A binder for this site on Staphylococcus aureus DNA topoisomerase had to cover a largely helical surface where leucine, methionine and phenylalanine side chains lay among polar and charged groups. Burying nonpolar surface is favorable, but polar groups that lose their water need new partners. The starting design was a 75-residue minibinder of two helices, the first making most of the contacts. All structures and outcomes here were computed, and no affinity was measured.

Target sequence: IKDCTAQIETINKSHKKAYPQQLYILTDLQQDAYKLFNLGPKETLNTLQTLYERHKLVTYPRTDSNYLTDDMVDTLKDRLQAIMATSLKDLDKRQMSQTFSAKQKFVNNSKVSDHHAIIPTEVRPDMSQLSQRESKIYMMIAQRYLENLMSPH

Starting binder: SEELEQEIAMLILEMRIKIASIKILIIMLNQGNISPKQEKELKKKIKKLIKELKKDMKKLKKLIKKLKKEKKNHQ

Here is the predicted structure of the unmutated complex.
Amino acid sequence: IKDCTAQIETINKSHKKAYPQQLYILTDLQQDAYKLFNLGPKETLNTLQTLYERHKLVTYPRTDSNYLTDDMVDTLKDRLQAIMATSLKDLDKRQMSQTFSAKQKFVNNSKVSDHHAIIPTEVRPDMSQLSQRESKIYMMIAQRYLENLMSPH
Amino acid sequence: SEELEQEIAMLILEMRIKIASIKILIIMLNQGNISPKQEKELKKKIKKLIKELKKDMKKLKKLIKKLKKEKKNHQ
């Protein structure tokens, strides 16, 4: 475990400054998609819309809030399981609920007006059914969600 | 090439997801109220992800080396 932790820290340090820590709003996601994958803002929005409407893999994309509401706390573990399907599928949901029961810094009703941040849904993705563009955008959202879920600060 | 750069970016995203997954599993492993069966299951999942991550690291090094060679040849 300790040797594995050291390897994890090395990888994490090499890449941590490439991405904002907050959950995605539309404009931040468009900026990262351009930087990482040379996707234009309209192309990114269209891909997000398809992921939202057709695949049902991400939440509503036209948001300007980096926050989730209190009523979403109970769903965090299910969204995590969808992303980590093979790794977490057999774990007890009560144990996962206890693990993430503490209030997260990204949960704040007063910071959400119309729409909460862009996060994965509880739907498990079949990555083979996604286009390359769809896969890239989904992975960005999934990675951002997981990193925020892990962050104590 | 642009294709190679995007392949590297995608691999990095995949690796960061695995890193986050491992950290979450470690947090769960350190929780009280876990049975010996749950502990064994968590450790098995962590070990599998670390093995996959090591393979990803080797692939990343190869892709970065290939990209550097490609840019040197086009300068």

Each round applied its swaps to the binder in the best design so far and was judged against that design.

## Round 1: E14Q

The E14Q mutant looked like an improvement in predicted binding and became the best design so far. On the first helix, both glutamate and glutamine packed against target M139. The swap kept the shape while removing a charge, which may have suited that nonpolar neighbor. Elsewhere, binder L25 gained contact with target M84 and binder K45 hydrogen-bonded to the M84 backbone, while binder L42 left target L91.

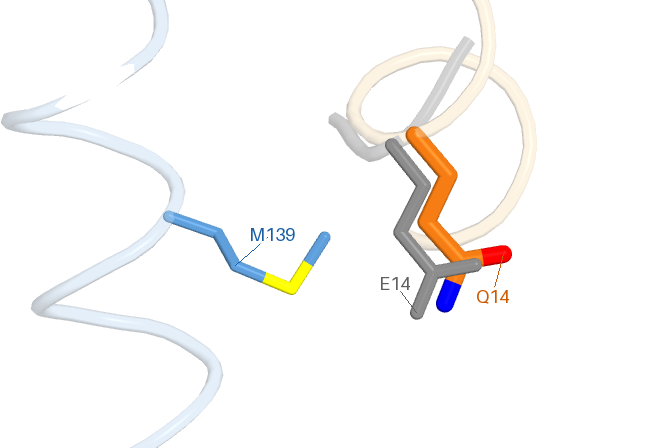
E14Q beside target M139, with the old side chain gray, the new one orange and target residues blue. The close-ups each come from a single predicted structure, whose polar contacts are dashed; the text follows the consensus of the predictions, so the two can differ.

## Round 2: L13S + I27F

Relative to the best design so far, L13S + I27F seemed to strongly disfavor the modelled complex and was discarded. Binder L13 had lain against target M139, M140 and Q143, a patch that small, polar serine could hardly fill. The binder repositioned: S13 only grazed target T99, while position 27, previously near T99, now met target S135 and M139. Losing the leucine was a plausible cause, though the pair did not isolate it.

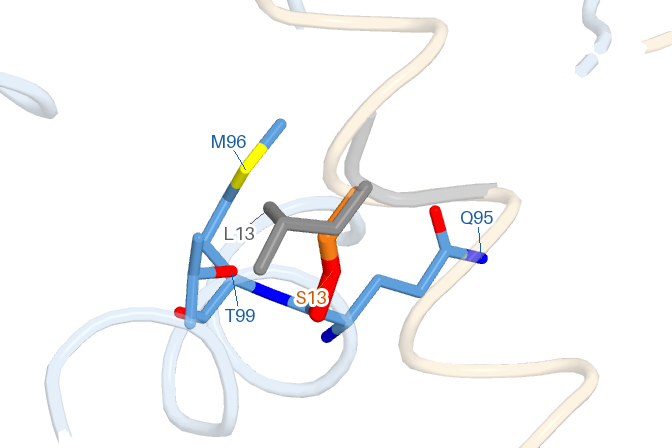
L13S with target Q95, M96 and T99, the old binder overlaid on the new pose.

## Round 3: I27H + K61F

I27H + K61F was predicted to weaken binding greatly and was dropped. Histidine rested on target T99, which isoleucine had only brushed, while F61 on the second helix found no lasting partner. The binder shifted, separating its M15 from target I8 and its Q31 from T99. The slight original contacts at the swapped positions did not explain so large a loss.

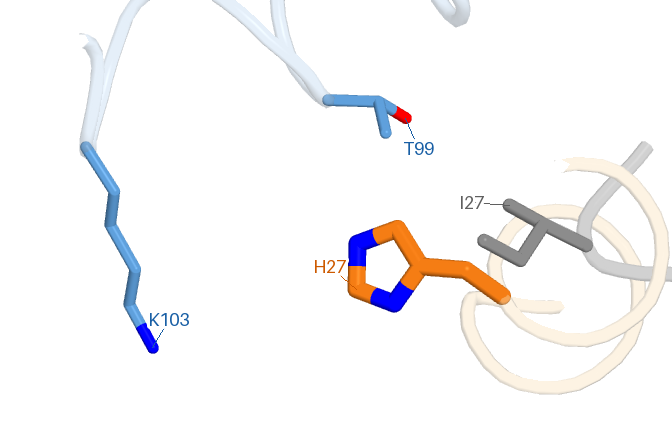
I27H near target T99 and K103.

## Round 4: L25K + Q38A

The binder with L25K + Q38A was a far weaker predicted candidate and was set aside. Binder L25 had covered target M84, and Q38, on the second helix, had hydrogen-bonded to the backbone of target S87 and leaned on D90. The variant could not be placed reliably. Putting a charge against methionine or removing the amide's bond could each have been responsible.

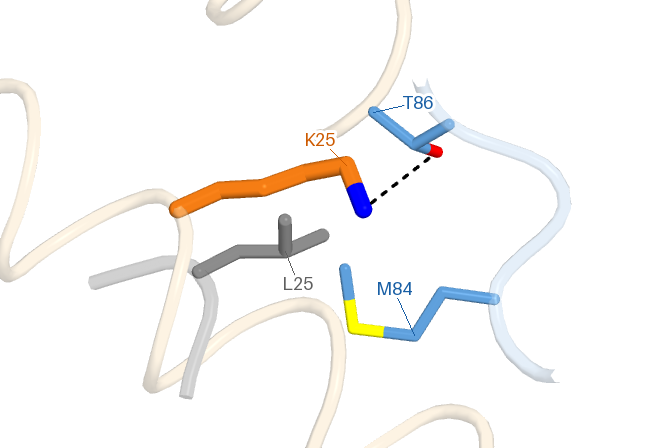
L25K with target M84 and T86.

## Round 5: A9G + I17L

With A9G + I17L, predicted affinity fell sharply, and neither swap was kept. Position 9 touched target F37 only lightly before and after. Leucine at 17 retained target M139 but traded Q143 for L146, and binder K23, Q31 and Q38 lost contacts farther along. Glycine may have destabilized the helix, or leucine's different branching may have altered how it sat.

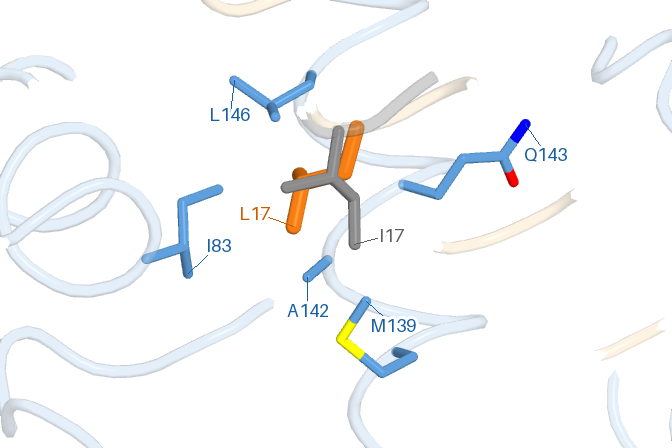
I17L among target M139, Q143 and L146.

## Round 6: Q6L + A20V

The Q6L + A20V mutant looked like a long step backward in predicted binding and was rejected. Leucine still lay against target F37 but could not reproduce glutamine's hydrogen bond to its backbone. Valine at 20 added target M150 to the existing L146 contact, while binder K45 lost its bond to target M84. The extra nonpolar contact apparently did not make up for what the pair cost.

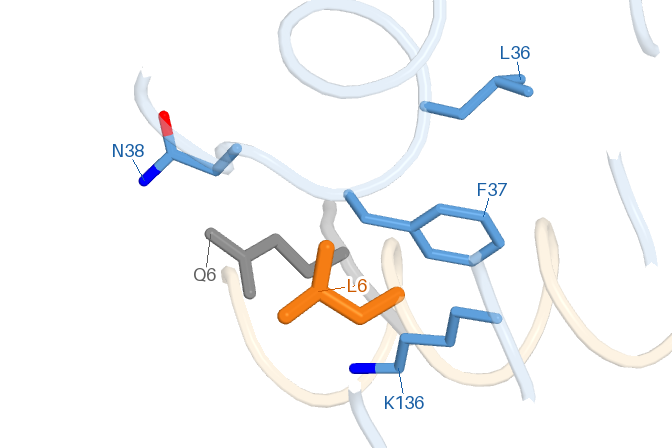
Q6L beside target L36, F37, N38 and K136.

## Round 7: E2M + M28K

Against the best design so far, E2M + M28K seemed to disfavor the predicted complex and was not retained. Methionine at 2 touched target N38 without glutamate's hydrogen bond. Binder M28 had nestled among target L91, M96 and F100, whereas lysine merely skimmed Q95 and S97 in a shifted pose. A charged group probably suited that hydrophobic cluster poorly, although the lost bond may also have mattered.

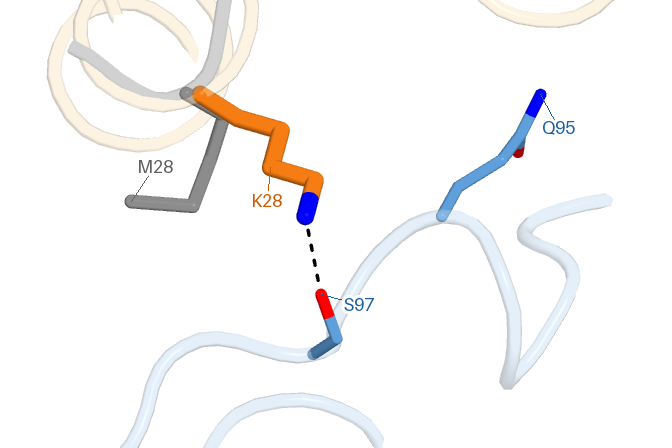
M28K near target Q95 and S97, the old binder overlaid on the new pose.

## Round 8: I17V + A20T

I17V + A20T was predicted to strengthen binding, and both swaps joined E14Q in the best design so far. The smaller valine preserved contact with target M139 and Q143, and its backbone now hydrogen-bonded to Q143. One turn away, threonine kept alanine's contact with target L146 and also bonded to Q143. Binder I24 gained target M84.

Threonine resembles the valine tried at 20 in round 6 but carries a hydroxyl, so it could serve a nonpolar and a polar neighbor together. That was a likely advantage, though the credit belonged to the pair.

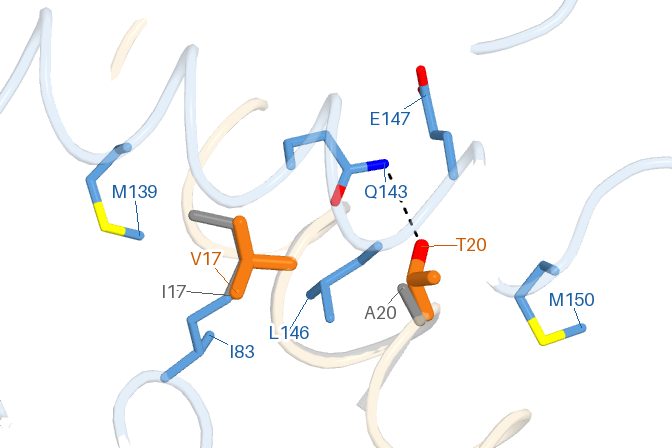
I17V + A20T with target M139, Q143 and L146.

## Round 9: M15Y + I27F

The binder with M15Y + I27F was comparable in predicted binding, so the best design so far stood. Tyrosine gave up methionine's contact with target I8. Phenylalanine kept target M150 and added T99 and K103, while binder M28 lost target F100. Gains and losses may have cancelled. The tolerance of I27F here pointed toward L13S as the trouble in round 2, although the background had changed.

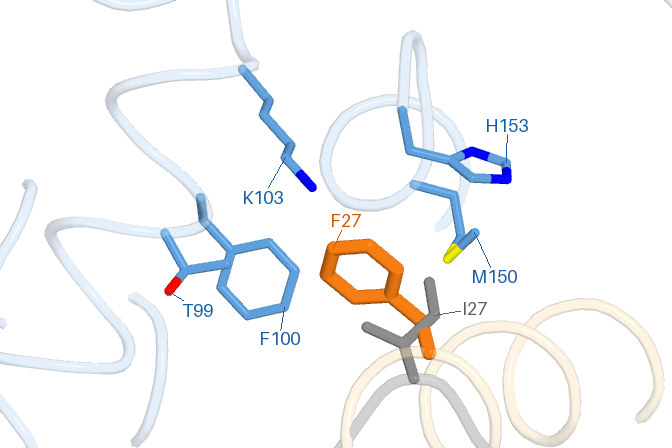
I27F among target T99, K103 and M150.

## Round 10: K45F + M57S

With K45F + M57S, predicted affinity stayed about level, and the pair was not adopted. On the second helix, phenylalanine replaced lysine's hydrogen bond to the target M84 backbone with packing against M84, keeping T86. Serine at 57 lost methionine's contact with target Q7. Neither original interaction appeared essential, although the ring may have compensated for them.

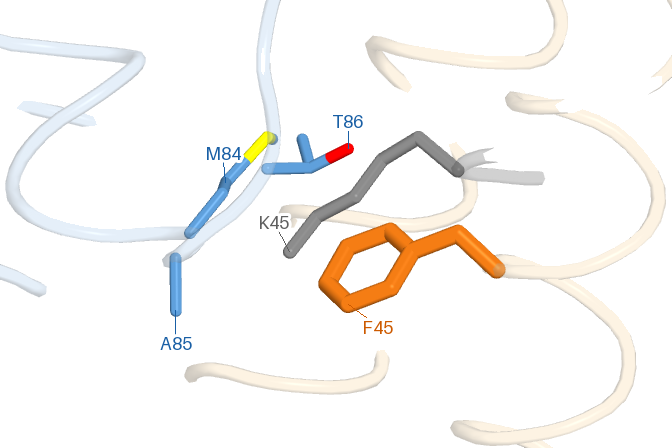
K45F beside target M84, A85 and T86.

## Round 11: I24M

The I24M mutant looked like a wash in predicted binding, and isoleucine stayed. Binder I24 occupied a hydrophobic pocket formed by target L80, M84, F100, L146 and M150. Flexible methionine touched all of these and also reached L149. The pocket thus accepted another nonpolar shape, but the added contact brought no clear benefit.

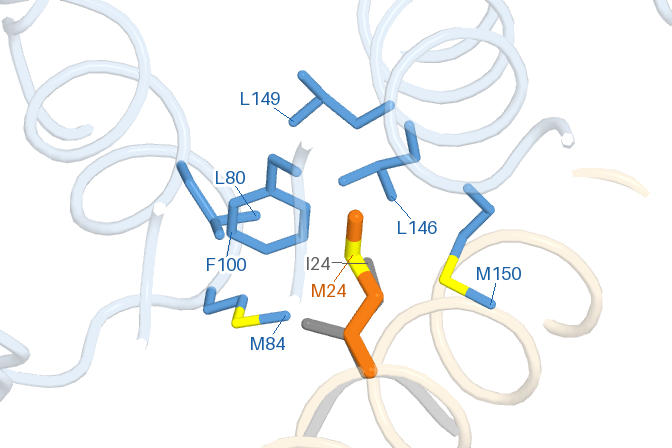
I24M among target L80, M84, F100, L146, L149 and M150.

## Round 12: M10E + I24Y

Relative to the best design so far, M10E + I24Y seemed to strongly disfavor the computed complex and was discarded. No trustworthy binding arrangement emerged. Binder M10 had spanned target F37, S135, K136 and M139, where glutamate would bring charge against nonpolar groups. Tyrosine at 24 would force a rigid ring and a hydroxyl into the pocket that had accepted methionine. Either mismatch might have sufficed.

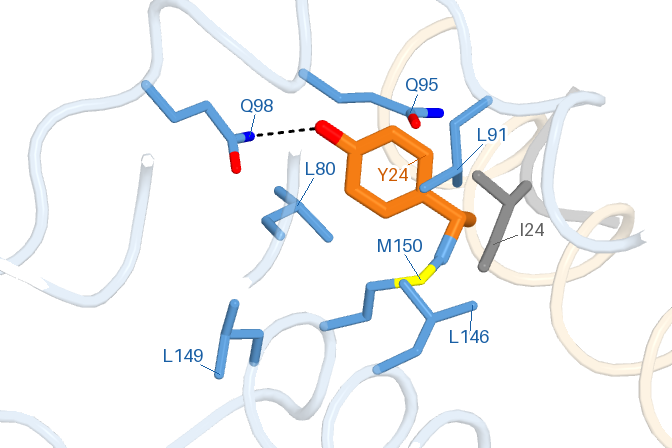
I24Y with target L80, L146, L149 and M150.

## Round 13: R16L + K23Q

R16L + K23Q was predicted to weaken binding and was dropped. Binder R16 had formed a salt bridge with target E147 and a hydrogen bond with N12, and binder K23 a salt bridge with target E9. Leucine instead lay against target I11, H15 and Q143, while glutamine only grazed M150. The bond from binder T20 to Q143 also vanished. New packing seemed a poor substitute for pairing with the target's acidic residues.

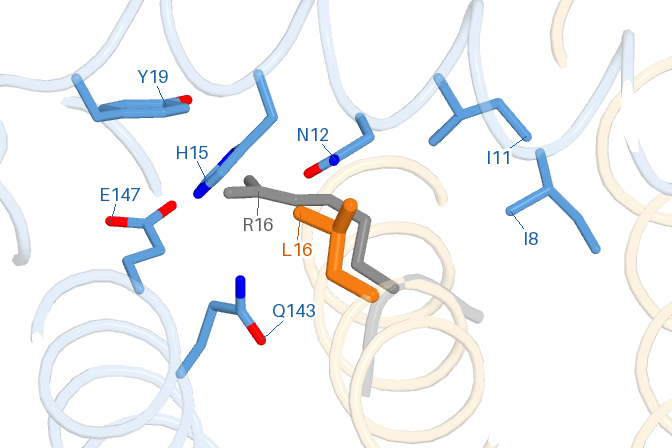
R16L among target I11, N12, H15, Q143 and E147.

## Round 14: R16P

The binder with R16P was a much weaker predicted candidate and was rejected. Proline touched only target H15, losing the E147 salt bridge, and both V17 and T20 of the binder lost their bonds to target Q143 as the pose moved. Proline lacks the backbone NH that a helix needs. Helix distortion probably explained why it fared worse than the leucine variant, which had also lost the charge.

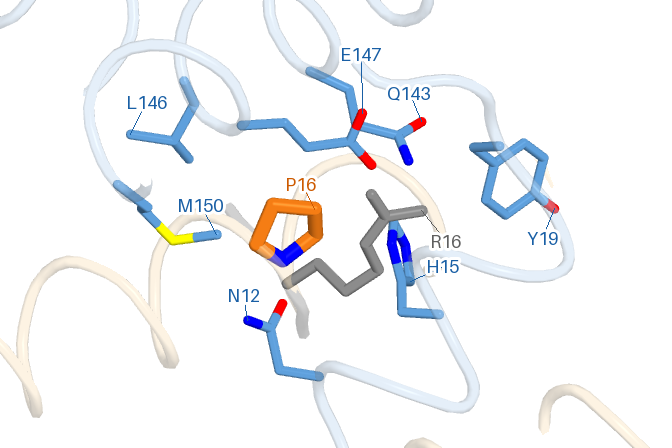
R16P near target N12, H15, Q143 and E147.

## Round 15: E2D + I24V

With E2D + I24V, predicted affinity decreased, and neither swap was kept. Each side chain was shortened by one carbon. Aspartate lost the hydrogen bond to target N38, and valine kept target L80, M84 and M150 but no longer reached F100 or L146. Binder T20 again lost its bond to Q143. Reach appeared to matter even when the chemistry was conserved, though the two effects could not be separated.

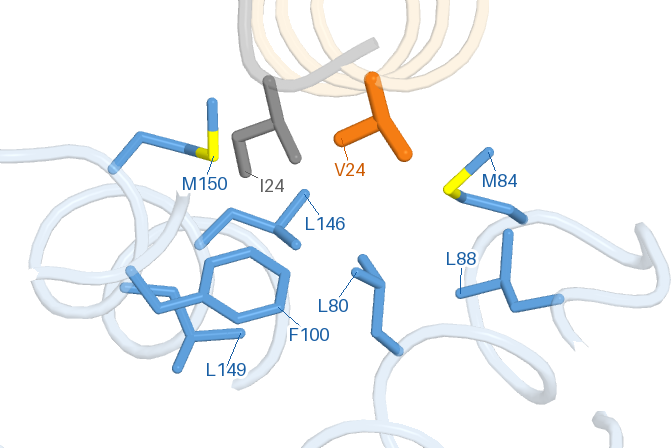
I24V among target L80, M84, F100, L146 and M150.

## Round 16: Q6R + K45E

The Q6R + K45E mutant looked like a major setback in predicted binding and was set aside. The complex could not be modelled with confidence. Binder Q6 had hydrogen-bonded to target K136 and the F37 backbone, and arginine would put a positive charge beside that lysine. Glutamate at 45 could not donate a bond to the target M84 backbone, but neither could the tolerated phenylalanine. Unfavorable charge at either position was therefore a likelier explanation than loss of the M84 bond alone.

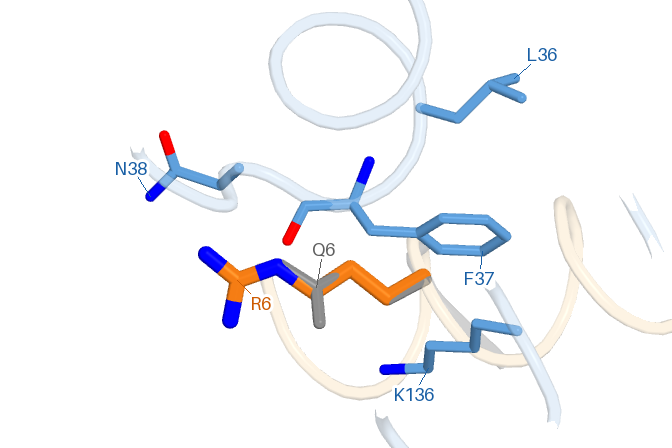
Q6R with target F37, N38 and K136, the variant overlaid on the earlier design's pose.

## Round 17: M28L + K71I

Compared with the best design so far, M28L + K71I seemed to favor the predicted complex, and both swaps were kept. Leucine held target L91 and F100 while giving up L88 and M96. Nearby, binder I24 gained target L149 and binder I27 gained F100, suggesting that the more compact residue let its neighbors settle in. Position 71 made no persistent contact before or after, but an indirect contribution could not be excluded.

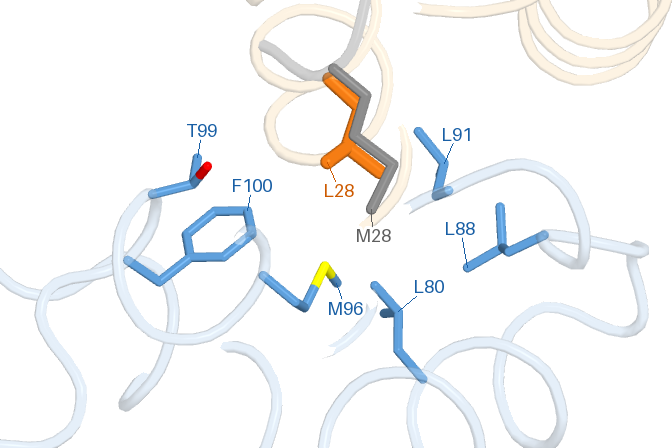
M28L among target L88, L91, M96 and F100.

## What the predictions favored

The best design overall carried E14Q + I17V + A20T + M28L + K71I. It had a confidently modelled interface and far better predicted binding than the start.

Final binder: SEELEQEIAMLILQMRVKITSIKILIILLNQGNISPKQEKELKKKIKKLIKELKKDMKKLKKLIKKLKKEIKNHQ

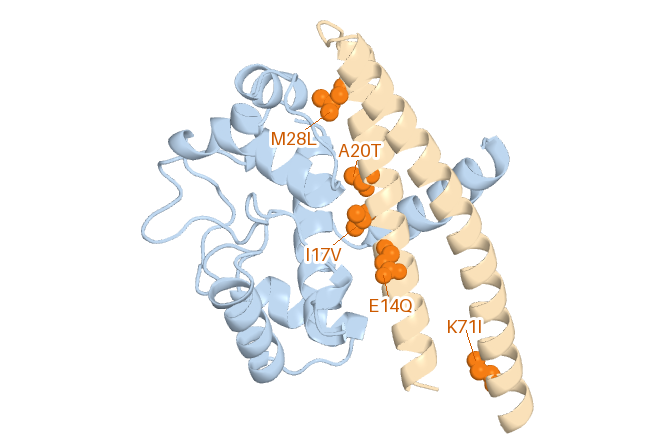
The final complex, with the target pale blue, the binder pale orange and side chains that differ from the start as orange spheres.

The predictions favored a nonpolar face along the binder's first helix: M10 and L13 over target F37 and M139, isoleucine or methionine at 24 in the pocket around target L80, F100 and L146, L25 on target M84, and L28 against target L91 and F100. They also favored neutral Q14 beside target M139, and compact V17 and T20 bonding to target Q143.

Around this face, the preferred designs kept binder E2 bonded to target N38, Q6 to target F37 and K136, and R16 and K23 paired with target E147 and E9. Binder positions 15, 27, 45 and 57 allowed some variation.

Most swaps came in pairs, so the cautions were partly inferred. The predictions argued against charge at binder positions 10, 25 and 28, shrinking 13 or 24, tyrosine at 24, proline or glycine within the first helix, and removing the polar partners that the target's backbone and acidic side chains had found.